# A minibinder against a thioesterase domain-containing protein from Variovorax

A phenylalanine on a β-strand, with a valine and an isoleucine close by, was the only aromatic residue at the site studied here. The target was a thioesterase domain-containing protein from Variovorax, and the sequence used may represent a single domain of it. All structures and binding effects described below were computed, and none was measured.

Target sequence: MVMTSDPLMQRFPSSATARLFGQRIIEFDTAKGWVRMSFVATDAFLNPAGSVQGGILGAMLDDTMGPALWLMNGAGSFSATIDLNVSLLAAASPGVLYGEGRVVQLGKTISFLEAHLSDAQGRMLARSTASARMIQPR

Starting binder, 69 residues: SLSPEEAELARIEQLELMLRQAKQLLAYLEQLAEDPEAAEEAEEDAESVRDFIEFLEEEIERRRRARAQ

The two are predicted to dock like this:
Amino acid sequence: MVMTSDPLMQRFPSSATARLFGQRIIEFDTAKGWVRMSFVATDAFLNPAGSVQGGILGAMLDDTMGPALWLMNGAGSFSATIDLNVSLLAAASPGVLYGEGRVVQLGKTISFLEAHLSDAQGRMLARSTASARMIQPR
Amino acid sequence: SLSPEEAELARIEQLELMLRQAKQLLAYLEQLAEDPEAAEEAEEDAESVRDFIEFLEEEIERRRRARAQ
Repeated sequence: MVMTSDPLMQRFPSSATARLFGQRIIEFDTAKGWVRMSFVATDAFLNPAGSVQGGILGAMLDDTMGPALWLMNGAGSFSATIDLNVSLLAAASPGVLYGEGRVVQLGKTISFLEAHLSDAQGRMLARSTASARMIQPR
Repeated sequence: SLSPEEAELARIEQLELMLRQAKQLLAYLEQLAEDPEAAEEAEEDAESVRDFIEFLEEEIERRRRARAQ
């Protein structure tokens, strides 16, 4: 895997959840507000049935969409998620998971996003839509 | 994996889901705007959501028209 490194993306503030999930940026397109990234699902994230907990997948999807919006909005403002709608499509095992997210519409105060999560075999595990309010930096 | 036609239909269904969700958010914001303390921000947010609804309606119609040809 070739990791794409860009000075602008290096300025994206790393979060505690990004570190917890082992978030890595694989590829992005600022003009389209699009990112592809990976996460590591560990045994710490499992439900009693041995699959990655659905809420954890939702958090990874949210962490996929945030960077997409940040890139498209000039890399200077954060956003606050208003709603996050997740469809859990297949059970996820521990391992590397891939997120792909994009800005569907950059709005004046609220923006709309979508993302999905797949496993290393390319099977779609979950997808989401979200809306987010853009916050001006202080 | 999906054929191109199946992928296009799935995309239209995704856009329709987003449209329903955007309309629900708009309804909430319009109700919130009835509160004078919240009205200014809620009205600005509602306008952003209305713009998105217009975008979705146009995109869904464009895709449906293209499939009908």

The starting design laid two helices against the target's strands and an adjoining loop. On helix 1, binder R11 formed a salt bridge with target E114 while lying near the like charge of target R102. Binder M18 rested on target V104 and T129, and binder Q21 lay against target N85 and hydrogen-bonded to T129. On helix 2, binder D45 and S48 both hydrogen-bonded to target T109 and touched I110, with D45 also pairing with target R133. Binder V49 and F52 met the target's phenylalanine, F112.

Each trial mutated the best binder so far, called the incumbent, and was compared with it.

Trial 1. F52→W, on helix 2, was predicted to weaken affinity for the target greatly. Binder F52 had nestled against target V104, Q105 and F112, whereas the tryptophan variant could not be placed on the target with confidence. Tryptophan is also aromatic, so the likely difficulty was fitting its larger double ring into the same space. The starting design remained the incumbent.

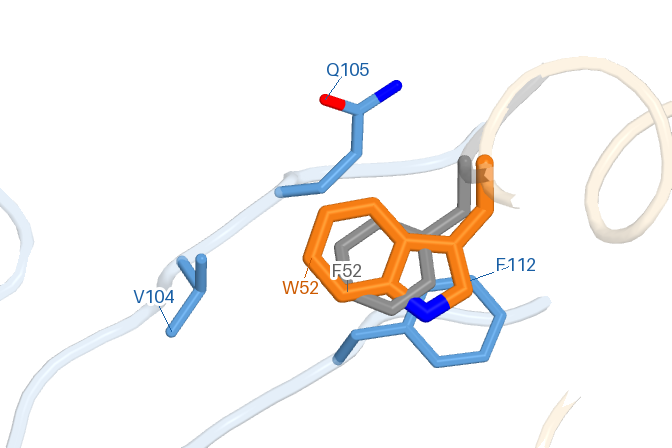
F52→W beside target V104, Q105 and F112, with the old side chain in gray, the new one in orange and the target's residues in blue. Dashes in these pictures mark polar contacts in a single prediction; the text counts only contacts that most of the models share.

Trial 2. The mutations were R11→P/E41→M, and the computed call was weaker binding than the incumbent's. Binder R11 had paired with target E114, while binder E41, on helix 2, had only grazed target R133. No reliable binding geometry emerged for the variant. Proline cannot form the salt bridge and tends to disrupt a helix, which made it a plausible cause, but its effect was not separated from that of the methionine. Both mutations were dropped.

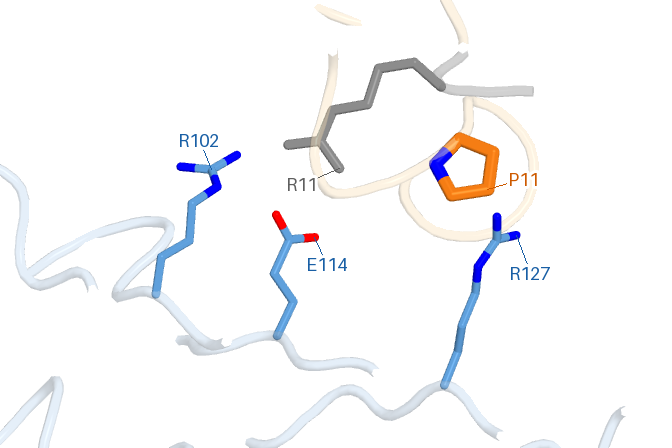
R11→P, shown with target R102, E114 and R127.

Trial 3. For Q21→N/F52→M, binding was expected to hold about level. The shorter N21 lost the hydrogen bond to target T129 and only brushed that residue and N85. Binder M52 kept contact with target Q105 and F112 but not V104. Elsewhere, binder Q14, A22 and L25 settled against target T129, F112 and I82 respectively, while binder S48 lost a hydrogen bond to T109 and binder V49 left F112. The gains may have offset the losses, with flexible, nonpolar methionine partly standing in for the ring. The incumbent was retained.

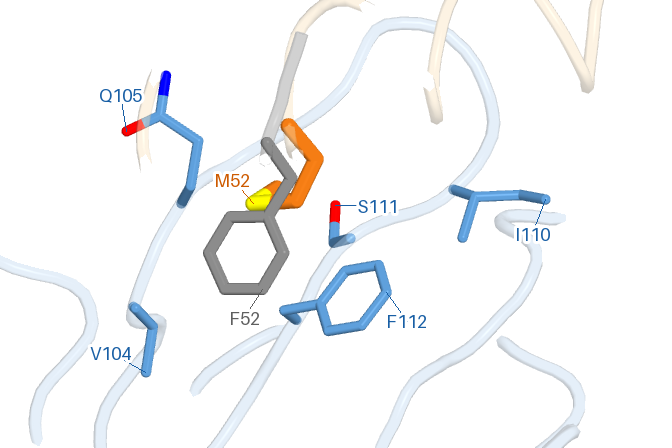
F52→M, shown with target V104, Q105, I110, S111 and F112.

Trial 4. The bottom line on F52→K was much poorer predicted binding. The phenylalanine's contacts with target V104, Q105 and F112 gave way to a complex too uncertain to interpret. Lysine is long and flexible like methionine, but it ends in a charge that would probably be costly to bury against this largely nonpolar patch. F52 stayed.

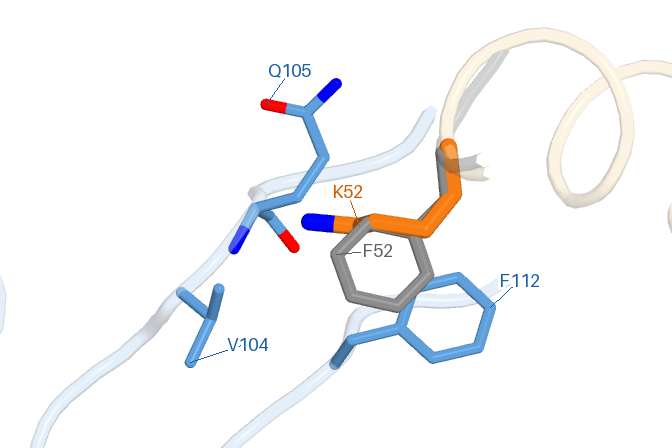
F52→K, with the variant overlaid on the earlier design's pose, beside target V104, Q105 and F112.

Trial 5. L25→F, on helix 1, lowered the predicted affinity for the target. Binder L25 had made only glancing contact with target I82, D83, F112 and S131, and with phenylalanine there the binder had no dependable placement. Light contact need not mean spare room, and the rigid ring may have crowded either the target or the binder's own helices. The mutation was discarded.

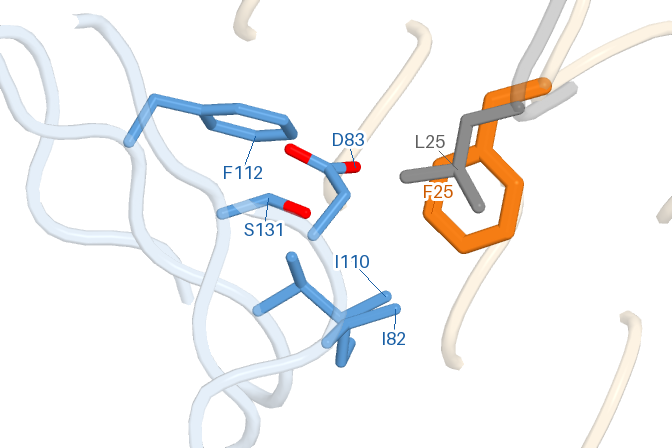
L25→F among target I82, D83, I110, F112 and S131.

Trial 6. The mutation was S48→D, on helix 2, and the computed call was improved binding relative to the incumbent. Serine had hydrogen-bonded to the backbone of target K108 and T109 and to the T109 side chain, and had leaned on I110. Aspartate kept those hydrogen bonds, added one to the I110 backbone and fitted against G107 and K108. Binder E47 also gained a salt bridge with target K108. A carboxylate can accept hydrogen bonds from successive backbone NH groups, which may have suited this loop. S48→D was carried forward.

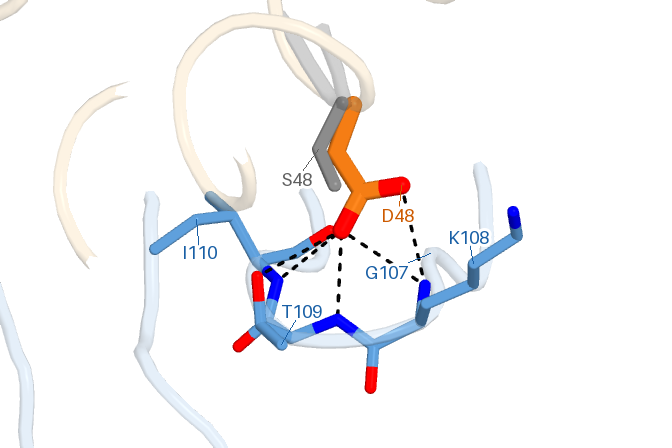
S48→D beside target G107, K108, T109 and I110.

Trial 7. With Q14→W, on helix 1, binding was expected to rise. In the incumbent, glutamine had hydrogen-bonded to target E114 and rested on T129. Tryptophan preserved both contacts and extended across target R127 and S128. Its ring NH can donate a hydrogen bond much as an amide does, so the gain plausibly came from covering more of the strand without giving up the polar partner. The improvement came despite the loss of binder M18's contact with target V104 and of binder E47's salt bridge with target K108. Q14→W joined the incumbent.

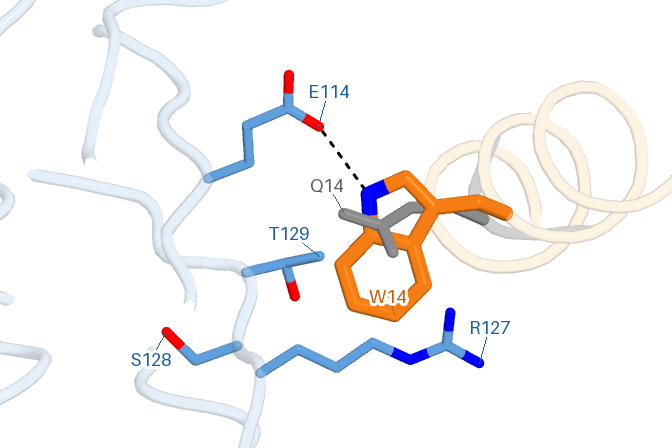
Q14→W, shown with target E114, R127, S128 and T129.

Trial 8. The verdict on L25→V/F55→H was far poorer predicted binding. Binder V25 sat against target D83, where leucine had skimmed I82, D83, F112 and S131. On helix 2, binder F55 had rested on target Q105, which histidine scarcely reached. These modest contact changes did not explain so large a loss. Both mutations reduced nonpolar bulk and might have loosened the binder's own packing, but neither could be singled out, and neither was kept.

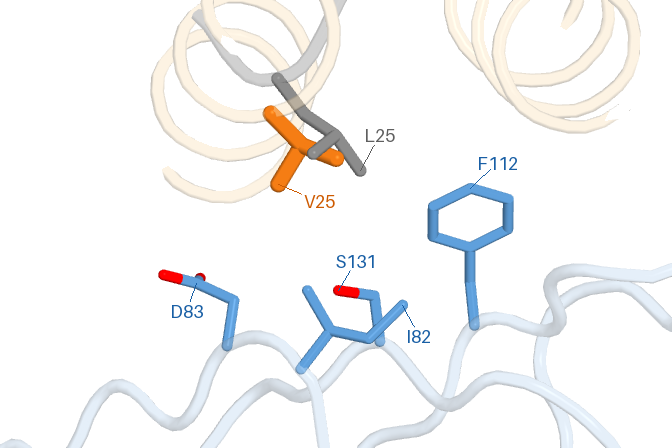
L25→V among target I82, D83, F112 and S131.

Trial 9. F55→Y left the predicted affinity about as it was. Tyrosine lay against target Q105 just as phenylalanine had. The shared ring apparently supplied the contact, and the added hydroxyl found no new partner on the target. The incumbent kept F55.

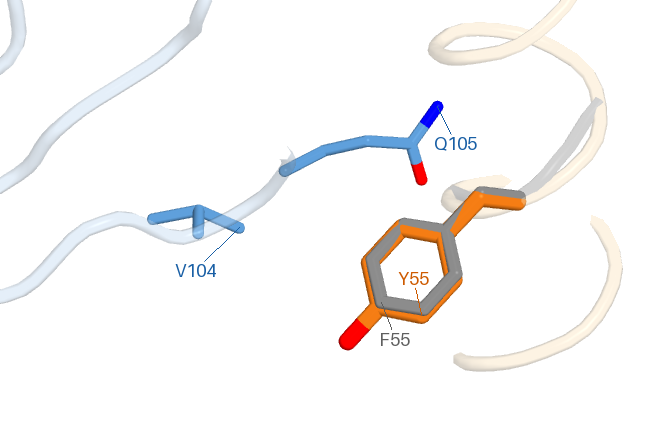
F55→Y beside target V104 and Q105.

Trial 10. The mutations were A10→D/M18→F, both on helix 1, and the computed call was stronger binding than the incumbent's. Binder A10 had made no lasting contact with the target, whereas D10 formed a salt bridge with target R127. Binder M18 had by now been resting on target T129 alone, while F18 spread over V104, F112, L113 and T129. The pair thus added a complementary charge and brought another ring onto the nonpolar patch used by binder F52. Either or both could have produced the gain, and they were carried forward together.

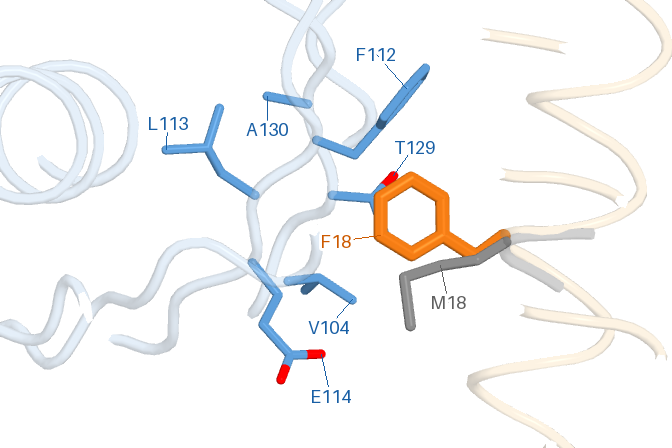
M18→F, shown with target V104, F112, L113, E114, T129 and A130.

Trial 11. For F52→P, binding was expected to fall steeply. Proline still touched target Q105 and F112 but lost V104. New contacts appeared elsewhere: binder Q21 hydrogen-bonded to target N85, and binder A22 and V49 met target F112 and I110 respectively. They evidently did not compensate, perhaps because proline both removed the aromatic surface and strained helix 2, having no backbone NH for helical hydrogen bonding. The incumbent stood.

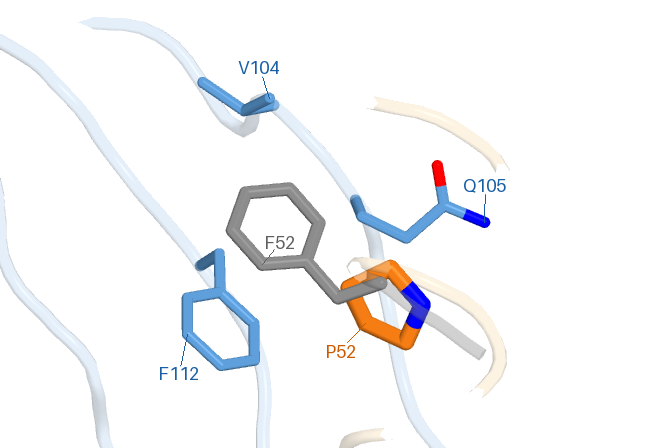
F52→P beside target V104, Q105 and F112.

Trial 12. The bottom line on E41→Q was that predicted binding was essentially unaffected. In this incumbent, binder E41 formed a salt bridge with target R133, while the neutral glutamine only brushed R133 and T109. That charge pair seemed to contribute little, possibly because binder D45 also paired with R133. E41 was retained.

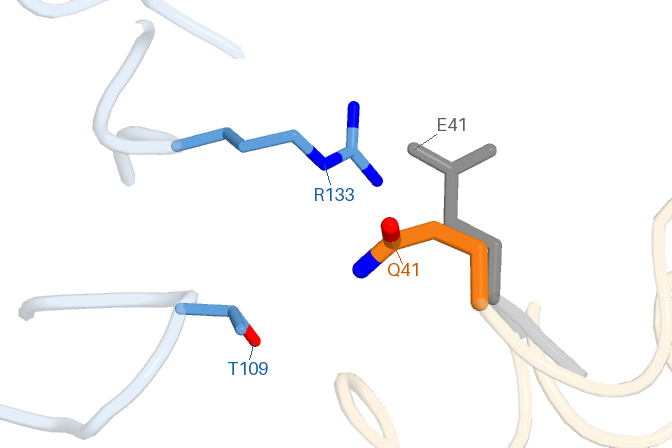
E41→Q beside target T109 and R133.

Trial 13. Q21→H/F55→Y made little difference to the modelled affinity. Binder Q21 had lain against target N85 and hydrogen-bonded to T129. Histidine stayed against N85 and hydrogen-bonded to it instead, while binder Y55 made only faint contact with target V104 and Q105, where F55 had sat on Q105. Exchanging one polar partner for another may have been a roughly even trade, and tyrosine alone had already been tolerated. Neither mutation was adopted.

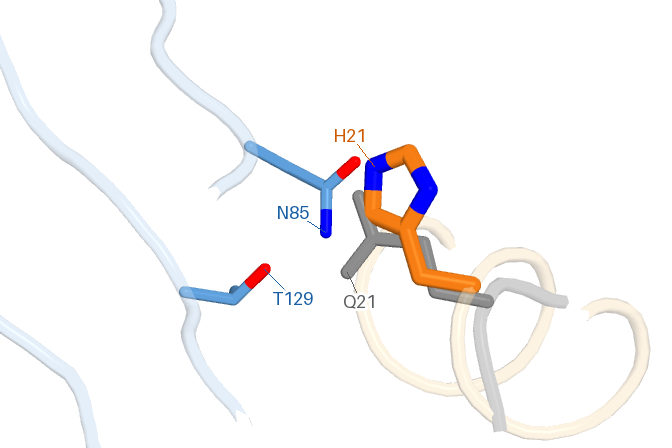
Q21→H beside target N85 and T129.

Trial 14. The mutation was D48→S, a return to the starting residue, and the computed call was binding about equal to the incumbent's. Serine hydrogen-bonded to the backbone and side chain of target T109 and touched I110, but lacked aspartate's bonds to the K108 and I110 backbone and its fit against G107 and K108. Binder F52 gained a backbone hydrogen bond with target Q105, while binder F55 lost its contact there. The advantage of aspartate in trial 6 therefore appeared to depend on context, and may have mattered less once helix 1 had changed. The incumbent kept D48.

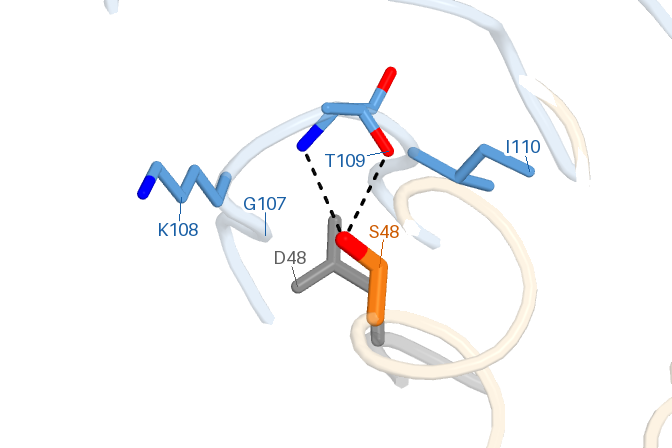
D48→S beside target G107, K108, T109 and I110.

Trial 15. With D10→T/F18→S, binding was expected to drop sharply. Threonine could not maintain the salt bridge and hardly reached target R127. Serine only grazed target T129, where binder F18 had covered V104, F112, L113 and T129. Stripping a ring from that nonpolar surface was a likely cost, but the two positions again changed together, so their shares remained unknown. The incumbent was unchanged.

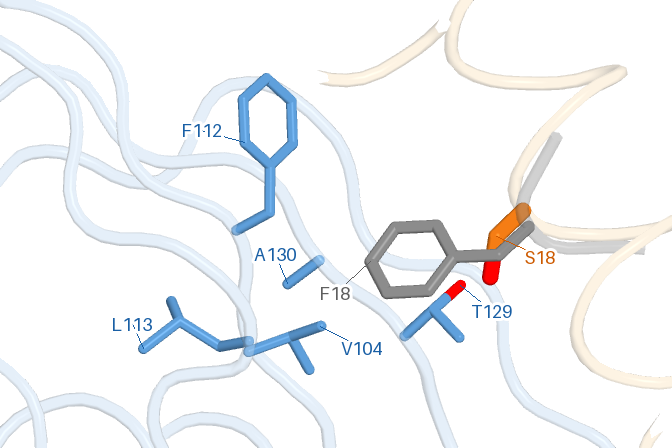
F18→S, shown with target V104, F112, L113, T129 and A130.

Trial 16. The verdict on F18→W was no appreciable change in predicted binding. Tryptophan kept the contacts with target V104, F112, L113 and T129 and also reached E114, while binder F55 gained contact with target V104. Position 18 apparently had room for the larger ring, unlike position 52, though phenylalanine may already have covered the useful surface. F18 stayed.

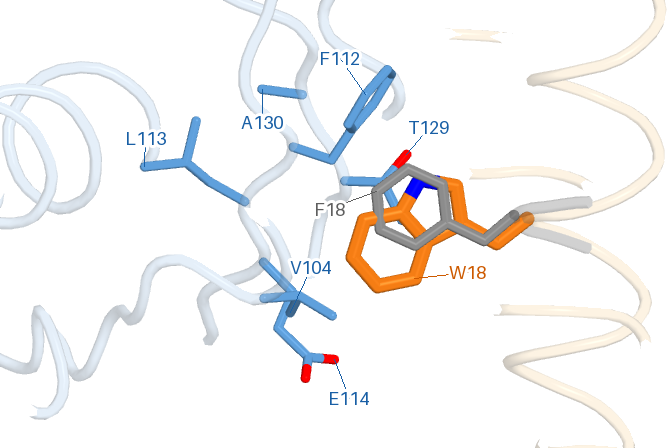
F18→W, shown with target V104, F112, L113, E114, T129 and A130.

The best design overall was the incumbent from trial 10, which carried A10→D/Q14→W/M18→F/S48→D. It was predicted to bind far better than the starting design, and its interface was modelled with confidence.

Final binder: SLSPEEAELDRIEWLELFLRQAKQLLAYLEQLAEDPEAAEEAEEDAEDVRDFIEFLEEEIERRRRARAQ

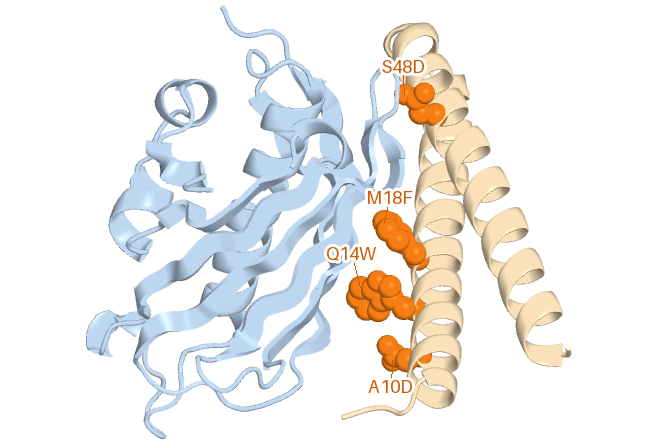
The whole final complex, with the target in pale blue, the binder in pale orange and the side chains that differ from the start as orange spheres.

## What the predictions favored

The predictions favored large nonpolar side chains converging from both helices on target V104 and F112. Binder position 52 was best kept as phenylalanine, although methionine was tolerated alongside Q21→N. Position 18 accepted phenylalanine or tryptophan. Along helix 1, tryptophan was favored at 14, where it covered target R127 to T129 and hydrogen-bonded to E114. Aspartate at 10 paired with target R127, but its value was never separated from that of F18.

Polar residues completed the interface. Binder R11 faced target E114, and binder D45, which was never varied, faced T109 and R133. At the target's loop, position 48 suited a small hydrogen-bonding side chain, with aspartate ahead early and serine comparable later. Glutamine at 41 and tyrosine at 55 were tolerated, as were asparagine and histidine at 21 within double mutants.

The predictions argued most clearly against tryptophan, lysine or proline at binder position 52, and also against phenylalanine at 25. They likewise favored avoiding R11→P/E41→M, L25→V/F55→H and D10→T/F18→S, pairs that put a proline into a helix or cut back nonpolar bulk at the interface.